The target is the sulfur carrier protein TusA from Gammaproteobacteria.

Target sequence: MVDSADSLPSCHAELDTTGLYCPEPIMLMHNKVRDMQAGEVLKVIASDPATTRDVPKFCGFLGHDLLHQCEQEGHYLYFIRLGHS

Starting nanobody, numbered sequentially along the chain: EVQLLESGGGEVQPGGSLRLSCAASGFIGKILMMSWYRQAPGKQREWVSTIDDDGYIRYAESVKGRFTISRDNAKNTLYLQMSSLRAEDTAVYYCATLIYDLSLRRPYGIETYWGQGTLVTVKP

The two are predicted to dock like this:
Amino acid sequence: MVDSADSLPSCHAELDTTGLYCPEPIMLMHNKVRDMQAGEVLKVIASDPATTRDVPKFCGFLGHDLLHQCEQEGHYLYFIRLGHS
Amino acid sequence: EVQLLESGGGEVQPGGSLRLSCAASGFIGKILMMSWYRQAPGKQREWVSTIDDDGYIRYAESVKGRFTISRDNAKNTLYLQMSSLRAEDTAVYYCATLIYDLSLRRPYGIETYWGQGTLVTVKP
């Protein structure tokens, strides 16, 4: 496993979607951002491989920045900076 | 095949109003989010507003208080009521949707779709 923690963006909130499948991780992400402000970073942890396609689409659709995406310990990690709340 | 049919664009005086519509059809599944975007000549496309399937709404700061987004889930139709229009609102307005498409196999869960756009011109 390659750990890139030294290069990972800091985050303001974390959301665990492990064990969930499309579209649940995306809907939880969008609900979570309602409690956050533009410019803040959300770390998302997922186990559904569909998130590797869904998260970039979600970010592009809503104008959020996907700062970093990686795999760690069998999970997918996403660092998303909000363009708006 | 998914289709987004926009309408309601046109030419107005400053301070005027227009109502845009976008009818979505040709899908099997659930529309998760619907958005309006706009693109002025020579500029990048910019987000205007989004409404979720549960009715939660967000607006870009530049339109807050002047534009109202709504949706009719039974008709899969998105609306944008624009008022107090200014010259800087001149743009092609695009309807966009994020759909959980039940015709896709796992892991293909969500897709984005865009309309062709409707032109709004606010006269100087």

Nothing here rests on binding measurements: every structure and outcome is a prediction.

Q: What's the verdict on mutating the binder with R58Y in CDR2 and I110E in CDR3?

A: Unfavourable, with much weaker predicted binding. In the starting design, R58 rests against target S85, while I110 contacts target I26 and D54 and hydrogen-bonds to K57 through its backbone. The variant cannot be placed reliably. A glutamate may be unwelcome beside target D54, but either mutation could be responsible. The starting design remains the parent, meaning the best design so far, on which each variant is built and judged.

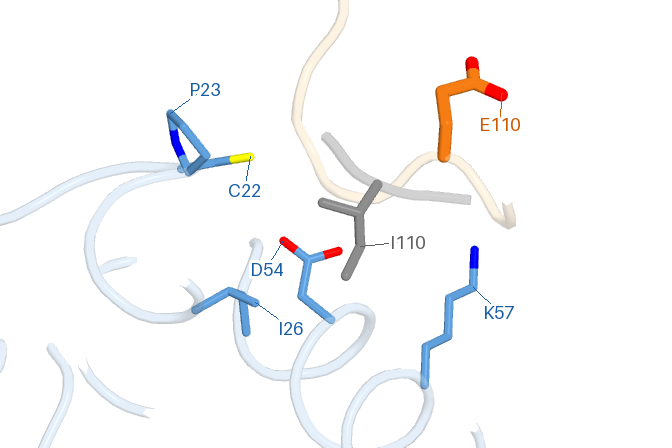
I110E near target C22, P23, I26, D54 and K57, with the old side chain gray, the new one orange and target residues blue. Here and below, any dashes link polar atoms that lie close in one sampled model; the text goes by what most predictions agree on, which may be fewer bonds.

Q: Does the nanobody bind better with D54I in CDR2 and Y108I in CDR3?

A: No, it is predicted to bind worse. Binder D54 loses its salt bridge to target R34, which isoleucine only grazes. Position 108 has little contact either way, so the lost charge pair is the likelier cause.

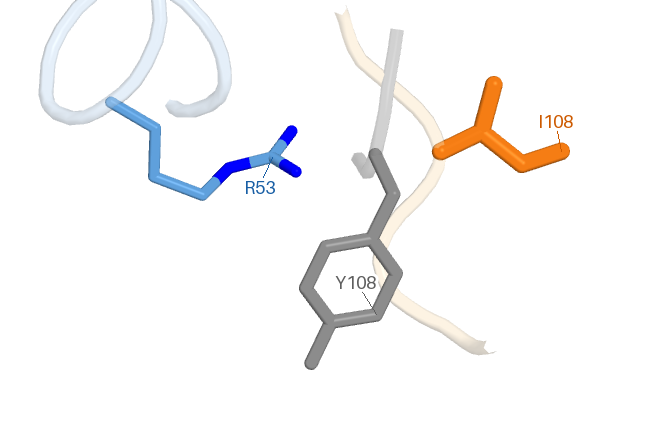
Y108I beside target R53.

Q: True or false: Y56D in CDR2 with R106S in CDR3 makes a weaker binder.

A: True, it is predicted to be far weaker. Y56 lies against target R34, whereas R106 has no consistent partner. The variant finds no dependable pose, and the parent's contacts make the tyrosine's loss the main suspect.

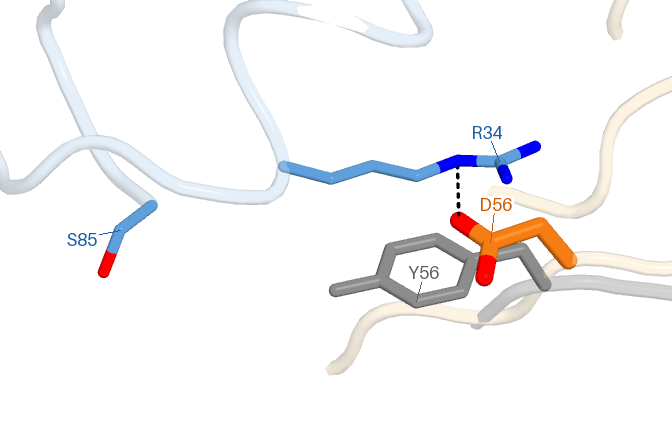
Y56D with target R34 and S85.

Q: Is the interaction likely to be reinforced by S35Y in CDR1 together with Y56R?

A: No, it is predicted to be badly undermined, leaving the binding mode uncertain. The small S35 sits against target F61, where tyrosine may not fit, and Y56R brings positive charge toward target R34. Both could contribute.

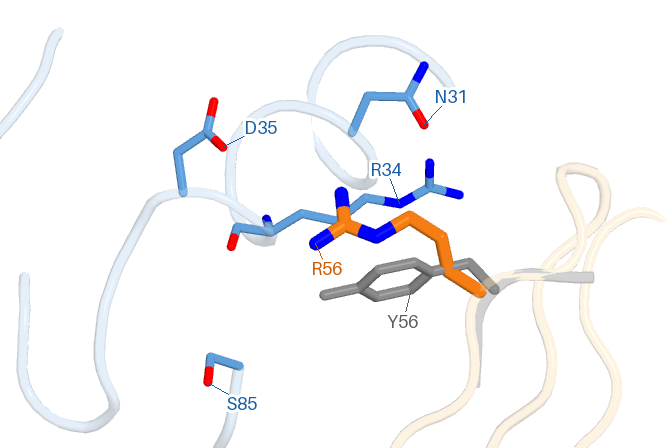
Y56R, laid onto the parent's pose, with target N31, R34, D35 and S85.

Q: Is the CDR3 variant P107Q predicted to be the better binder?

A: No, it is predicted to be comparable, and the parent stays. Proline and glutamine both just brush target R53, so little is gained or lost.

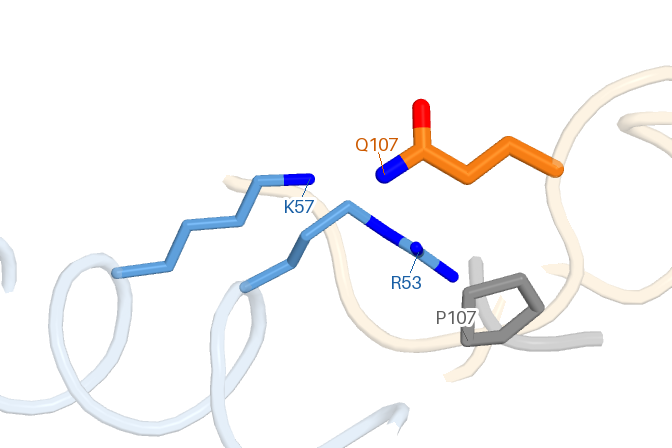
P107Q near target R53 and K57, with the parent laid onto the variant's pose.

Q: What's the verdict on T112F in CDR3?

A: Unfavourable: computed binding falls sharply. T112 is one of several binder residues surrounding target F61, and the variant has no convincing placement. A phenyl ring probably needs more room than this site offers.

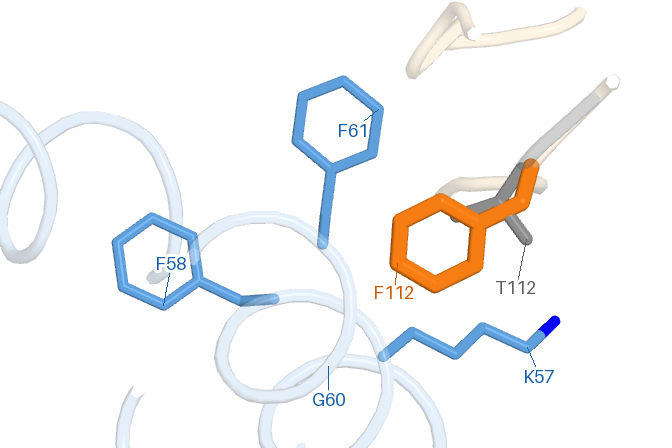
T112F with target K57, F58, G60 and F61.

Q: Does the nanobody bind better with R58Y alone?

A: No, the prediction is far worse, with no trustworthy pose. This mutation is therefore damaging without I110E. The arginine's contact with target S85 does not readily explain so large an effect.

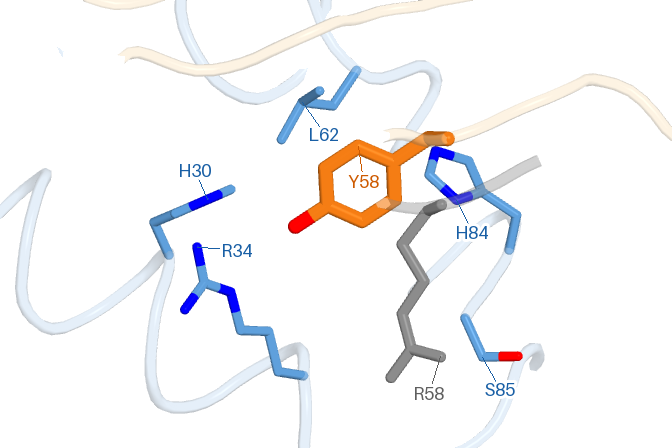
R58Y among target H30, R34, L62, H84 and S85.

Q: True or false: M33F in CDR1 weakens the binder.

A: False; predicted binding barely shifts. Phenylalanine keeps methionine's contacts with target H30, F58, F61 and L62 and also reaches I26 and M27. Touching more of this largely hydrophobic patch brings no clear advantage, and the mutation is not kept.

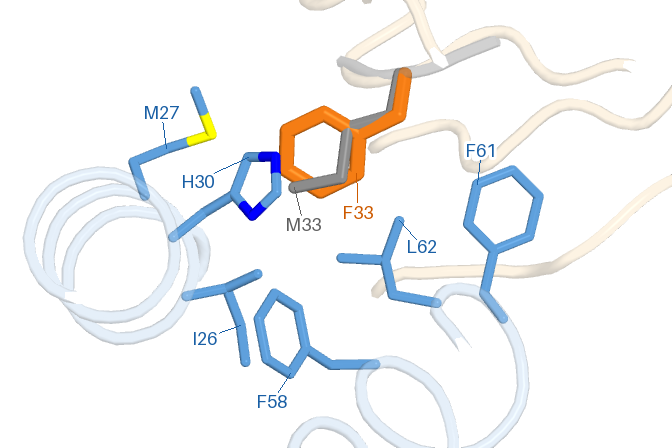
M33F against target I26, M27, H30, F58, F61 and L62.

Q: Are L32F in CDR1 and Y56N likely to reinforce the interaction?

A: No, they are expected to undermine it severely. L32 normally meets target M27 and Y56 meets target R34, but the variant has no settled pose. Extra bulk at 32, the missing ring at 56, or both may be responsible.

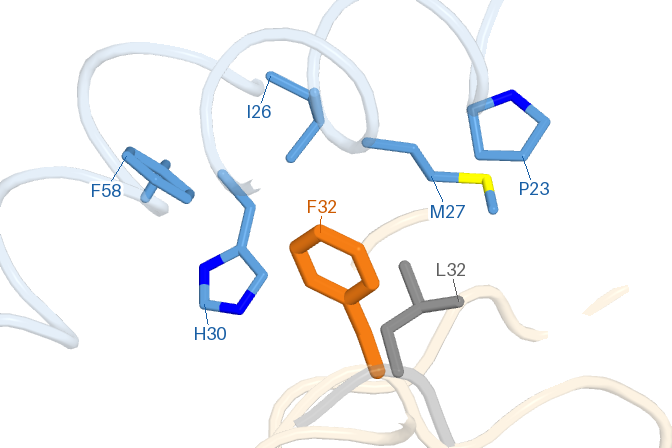
L32F with target P23, I26, M27, H30 and F58.

Q: Is the variant with D52N in CDR2 and G109P in CDR3 predicted to be the better binder?

A: No, it is predicted to be much worse, and its placement is unreliable. D52 hydrogen-bonds to target H30 and forms a salt bridge with R34, which neutral asparagine cannot do. G109 only skims target C22 and D54, but proline could distort the loop. The two effects cannot be separated.

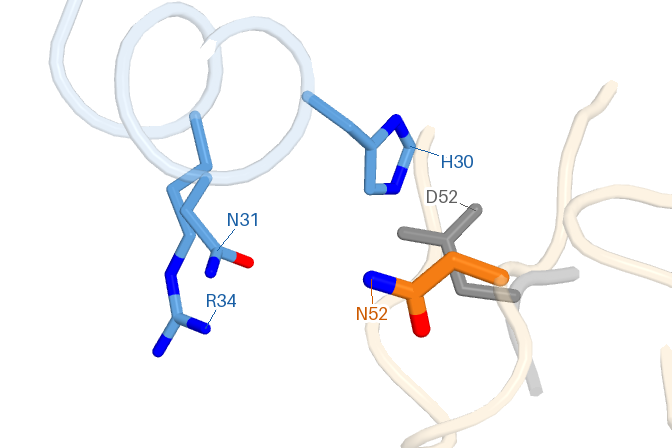
D52N beside target H30, N31 and R34.

Q: What's the verdict on P107Y?

A: Unfavourable, with a large predicted loss and no clear binding mode. P107 hardly reaches target R53, so its contacts do not explain this. Since glutamine is tolerated, the trouble probably comes from adding tyrosine more than from removing proline.

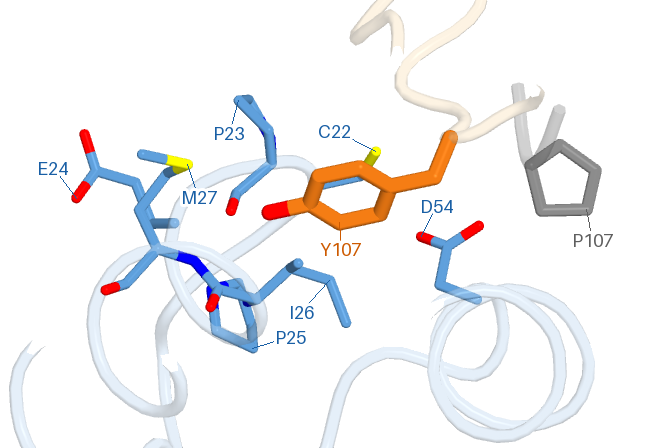
P107Y, laid onto the parent's pose, with target C22 through M27 and D54.

Q: Does the nanobody bind better with M33F and I110A together?

A: No, it is modelled as far worse and cannot be positioned with confidence. M33F alone is neutral, which points to I110A, though the two might interact. Alanine could retain the backbone hydrogen bond to target K57, but is probably too short to replace isoleucine against target I26 and D54.

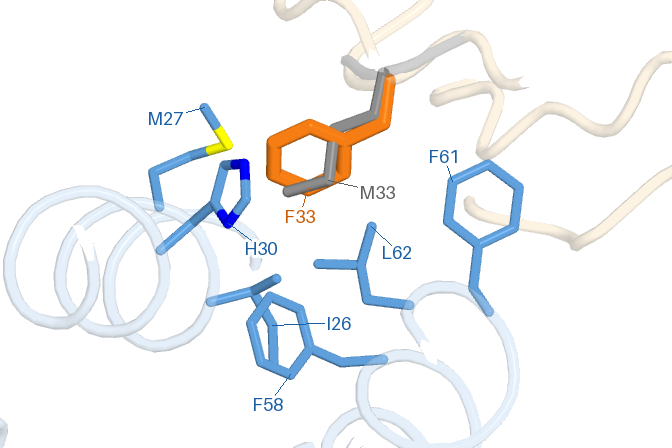
M33F, laid onto the parent's pose, with target I26, M27, H30, F58, F61 and L62.

Q: True or false: Y56D alone makes a weaker binder.

A: True, predicted binding is much weaker even with R106 intact, and no firm pose emerges. An acid might seem a natural partner for target R34, but the broad tyrosine ring apparently serves better than a short charged group.

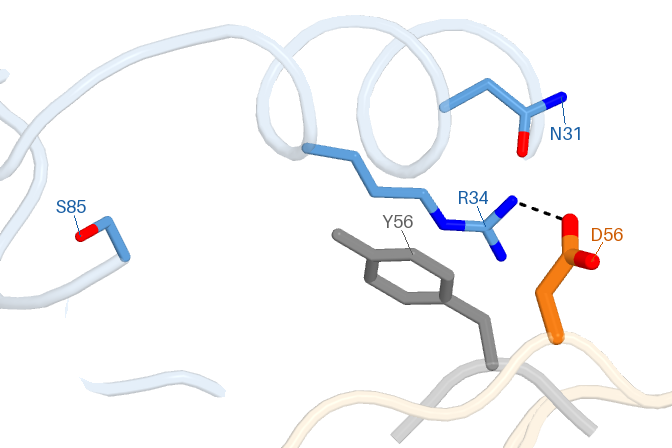
Y56D near target N31, R34 and S85.

Q: Is the interaction likely to be reinforced by Y56R alone?

A: No, it is predicted to be undermined. R56 still lies along target R34, but now two positive charges are close, and binder T50 loses contact with target L62. The retained packing may explain why arginine costs less than aspartate. The loss is also milder than with S35Y added, suggesting that S35Y does its own harm.

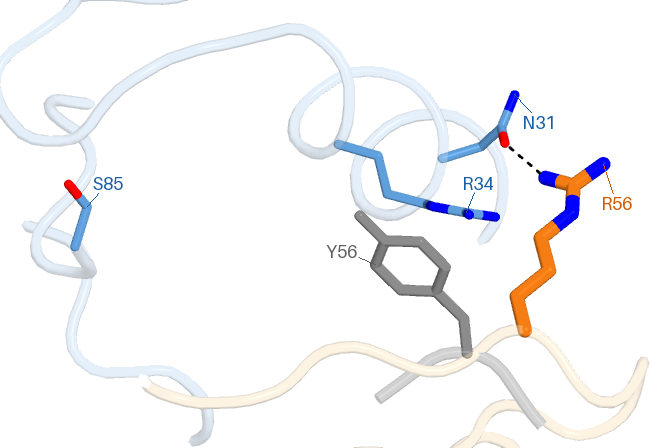
Y56R near target N31, R34 and S85.

Q: Is the CDR3 variant with Y100L and Y108R predicted to be the better binder?

A: Yes, it is predicted to be better, and it becomes the parent. Y100 contacts target C22 and P23, while L100 keeps only P23. Where Y108 merely grazes target R53, R108 makes a backbone hydrogen bond to it and settles against C22. Binder L98 also gains target F58, although binder R106 now approaches the like-charged target K57. The loop seems better seated, but neither mutation can be credited alone.

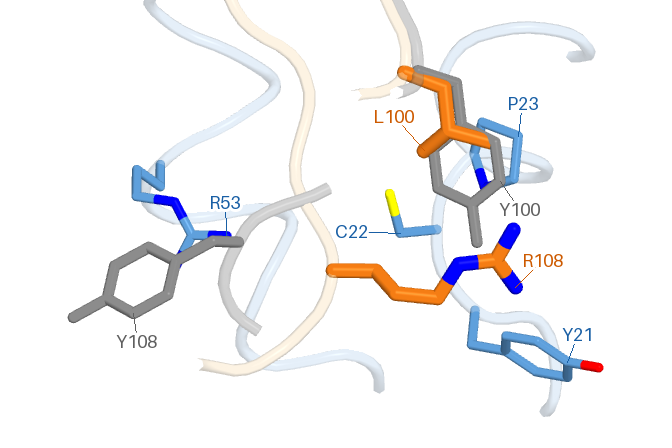
Y108R and Y100L with target Y21, C22, P23 and R53.

Q: What's the verdict on adding D52W and L100V?

A: Unfavourable: predicted binding drops steeply. W52 still hydrogen-bonds to target H30 and presses against H30 and L62, but the salt bridge to R34 is gone. V100 touches target P23 as leucine does. Elsewhere, binder R58 loses a hydrogen bond to target H30 and binder L98 loses target F58, while R106 moves clear of the like charge. The missing salt bridge is a plausible cause, though valine may share the blame.

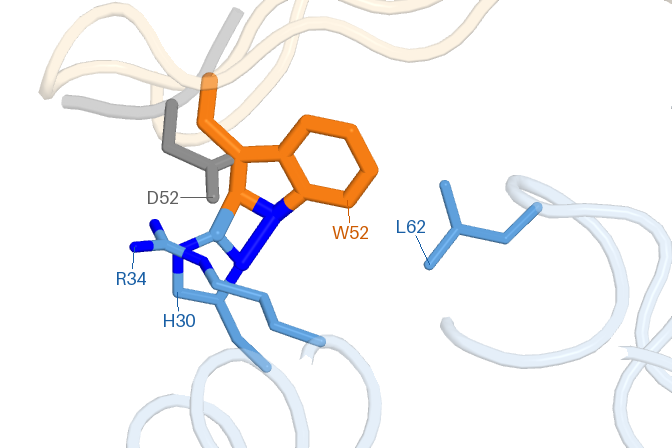
D52W with target H30, R34 and L62.

Q: Does the nanobody bind better with M33L?

A: Yes, predicted binding improves, and M33L joins Y100L and Y108R in the parent. Leucine keeps target H30 and F61 but gives up F58 and L62, and binder R106 no longer sits close to target K57. Relief of that repulsion, or a neater fit by a less flexible side chain, may account for the gain. Phenylalanine's wider reach here brings no benefit, so contacts alone are a poor guide.

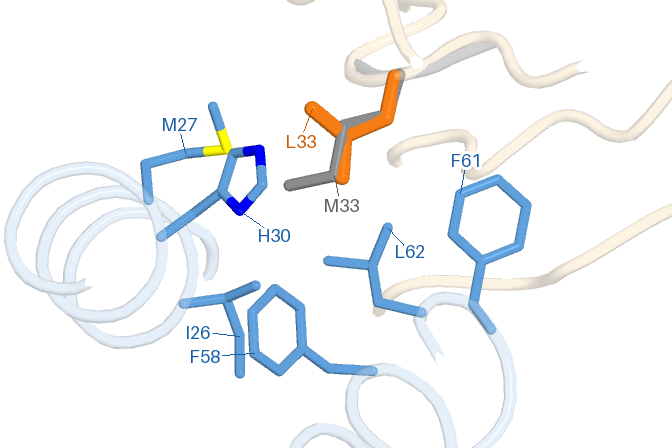
M33L among target I26, M27, H30, F58, F61 and L62.

Q: True or false: D52S with R58F makes a weaker binder.

A: True, it is computed to be far weaker, with no credible pose. Serine cannot reproduce the salt bridge from D52 to target R34 and may miss H30, while phenylalanine replaces the arginine beside target S85. Either could matter, given the earlier losses involving these positions.

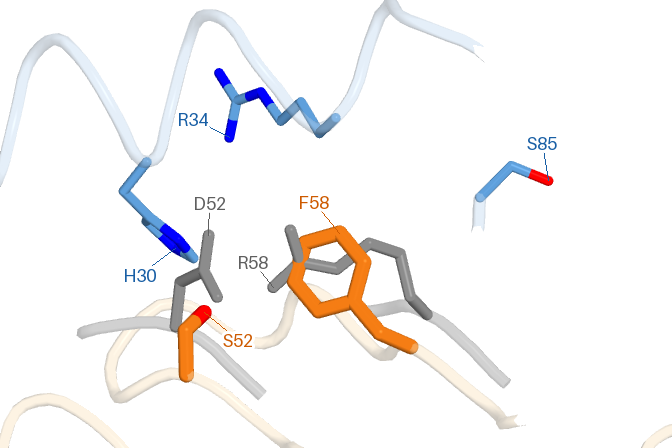
R58F and D52S with target H30, R34 and S85.

Q: Is the interaction likely to be reinforced by L98Y in CDR3?

A: No, it is predicted to be greatly undermined, and the pose becomes uncertain. L98 nestles against target F58 and F61, where a larger ring with a polar hydroxyl probably fits poorly.

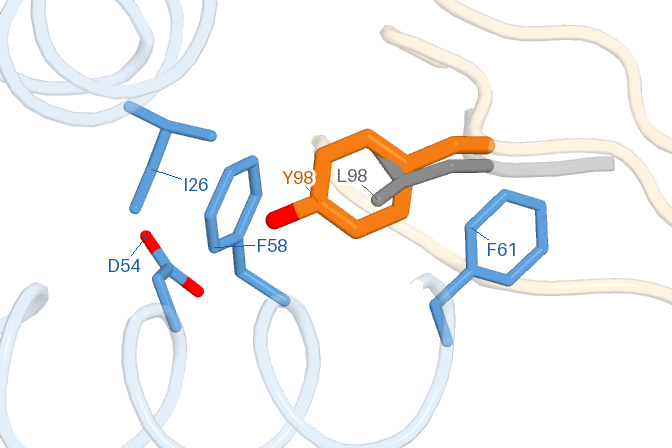
L98Y with target I26, D54, F58 and F61.

The best design overall carries M33L, Y100L and Y108R. It is predicted to bind far better than the start, with a confidently modelled interface.

Final sequence: EVQLLESGGGEVQPGGSLRLSCAASGFIGKILLMSWYRQAPGKQREWVSTIDDDGYIRYAESVKGRFTISRDNAKNTLYLQMSSLRAEDTAVYYCATLILDLSLRRPRGIETYWGQGTLVTVKP

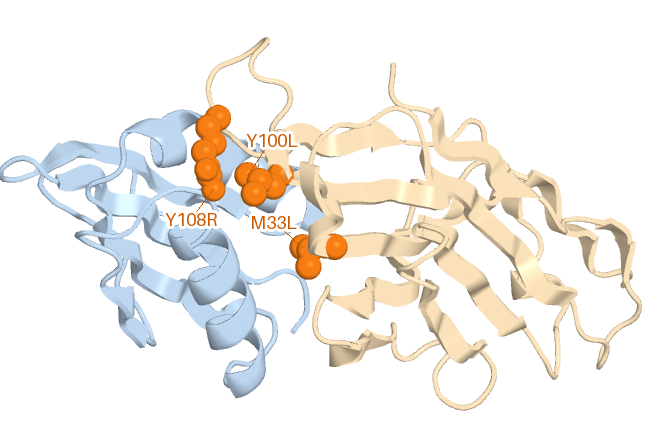
The final complex, with the target pale blue, the binder pale orange and the side chains that differ from the start as orange spheres.

The predictions favour a binder that surrounds target F61 with small or aliphatic side chains: L33, S35, A96, L98 and T112, with framework Y37 hydrogen-bonding to the F61 backbone. Aromatic replacements are best avoided at 98 and 112, and probably at 35. Position 33 tolerates phenylalanine but does better with leucine.

Around target H30 and R34, they favour acids at binder 52 and 54 and tyrosine at 56, with arginine at 58 beside target S85. Aspartate or arginine at 56 and tyrosine at 58 each weaken predicted binding, whereas the case for the two acids rests on paired mutations.

In CDR3, they favour L100 on target P23 together with R108, which in the final model lies against target C22 and hydrogen-bonds to its backbone. Binder I110 supplies hydrophobic bulk against target I26, D54, K57 and F58, and binder E111 pairs with K57. Tyrosine at 107 is disfavoured, and shrinking I110 probably is too.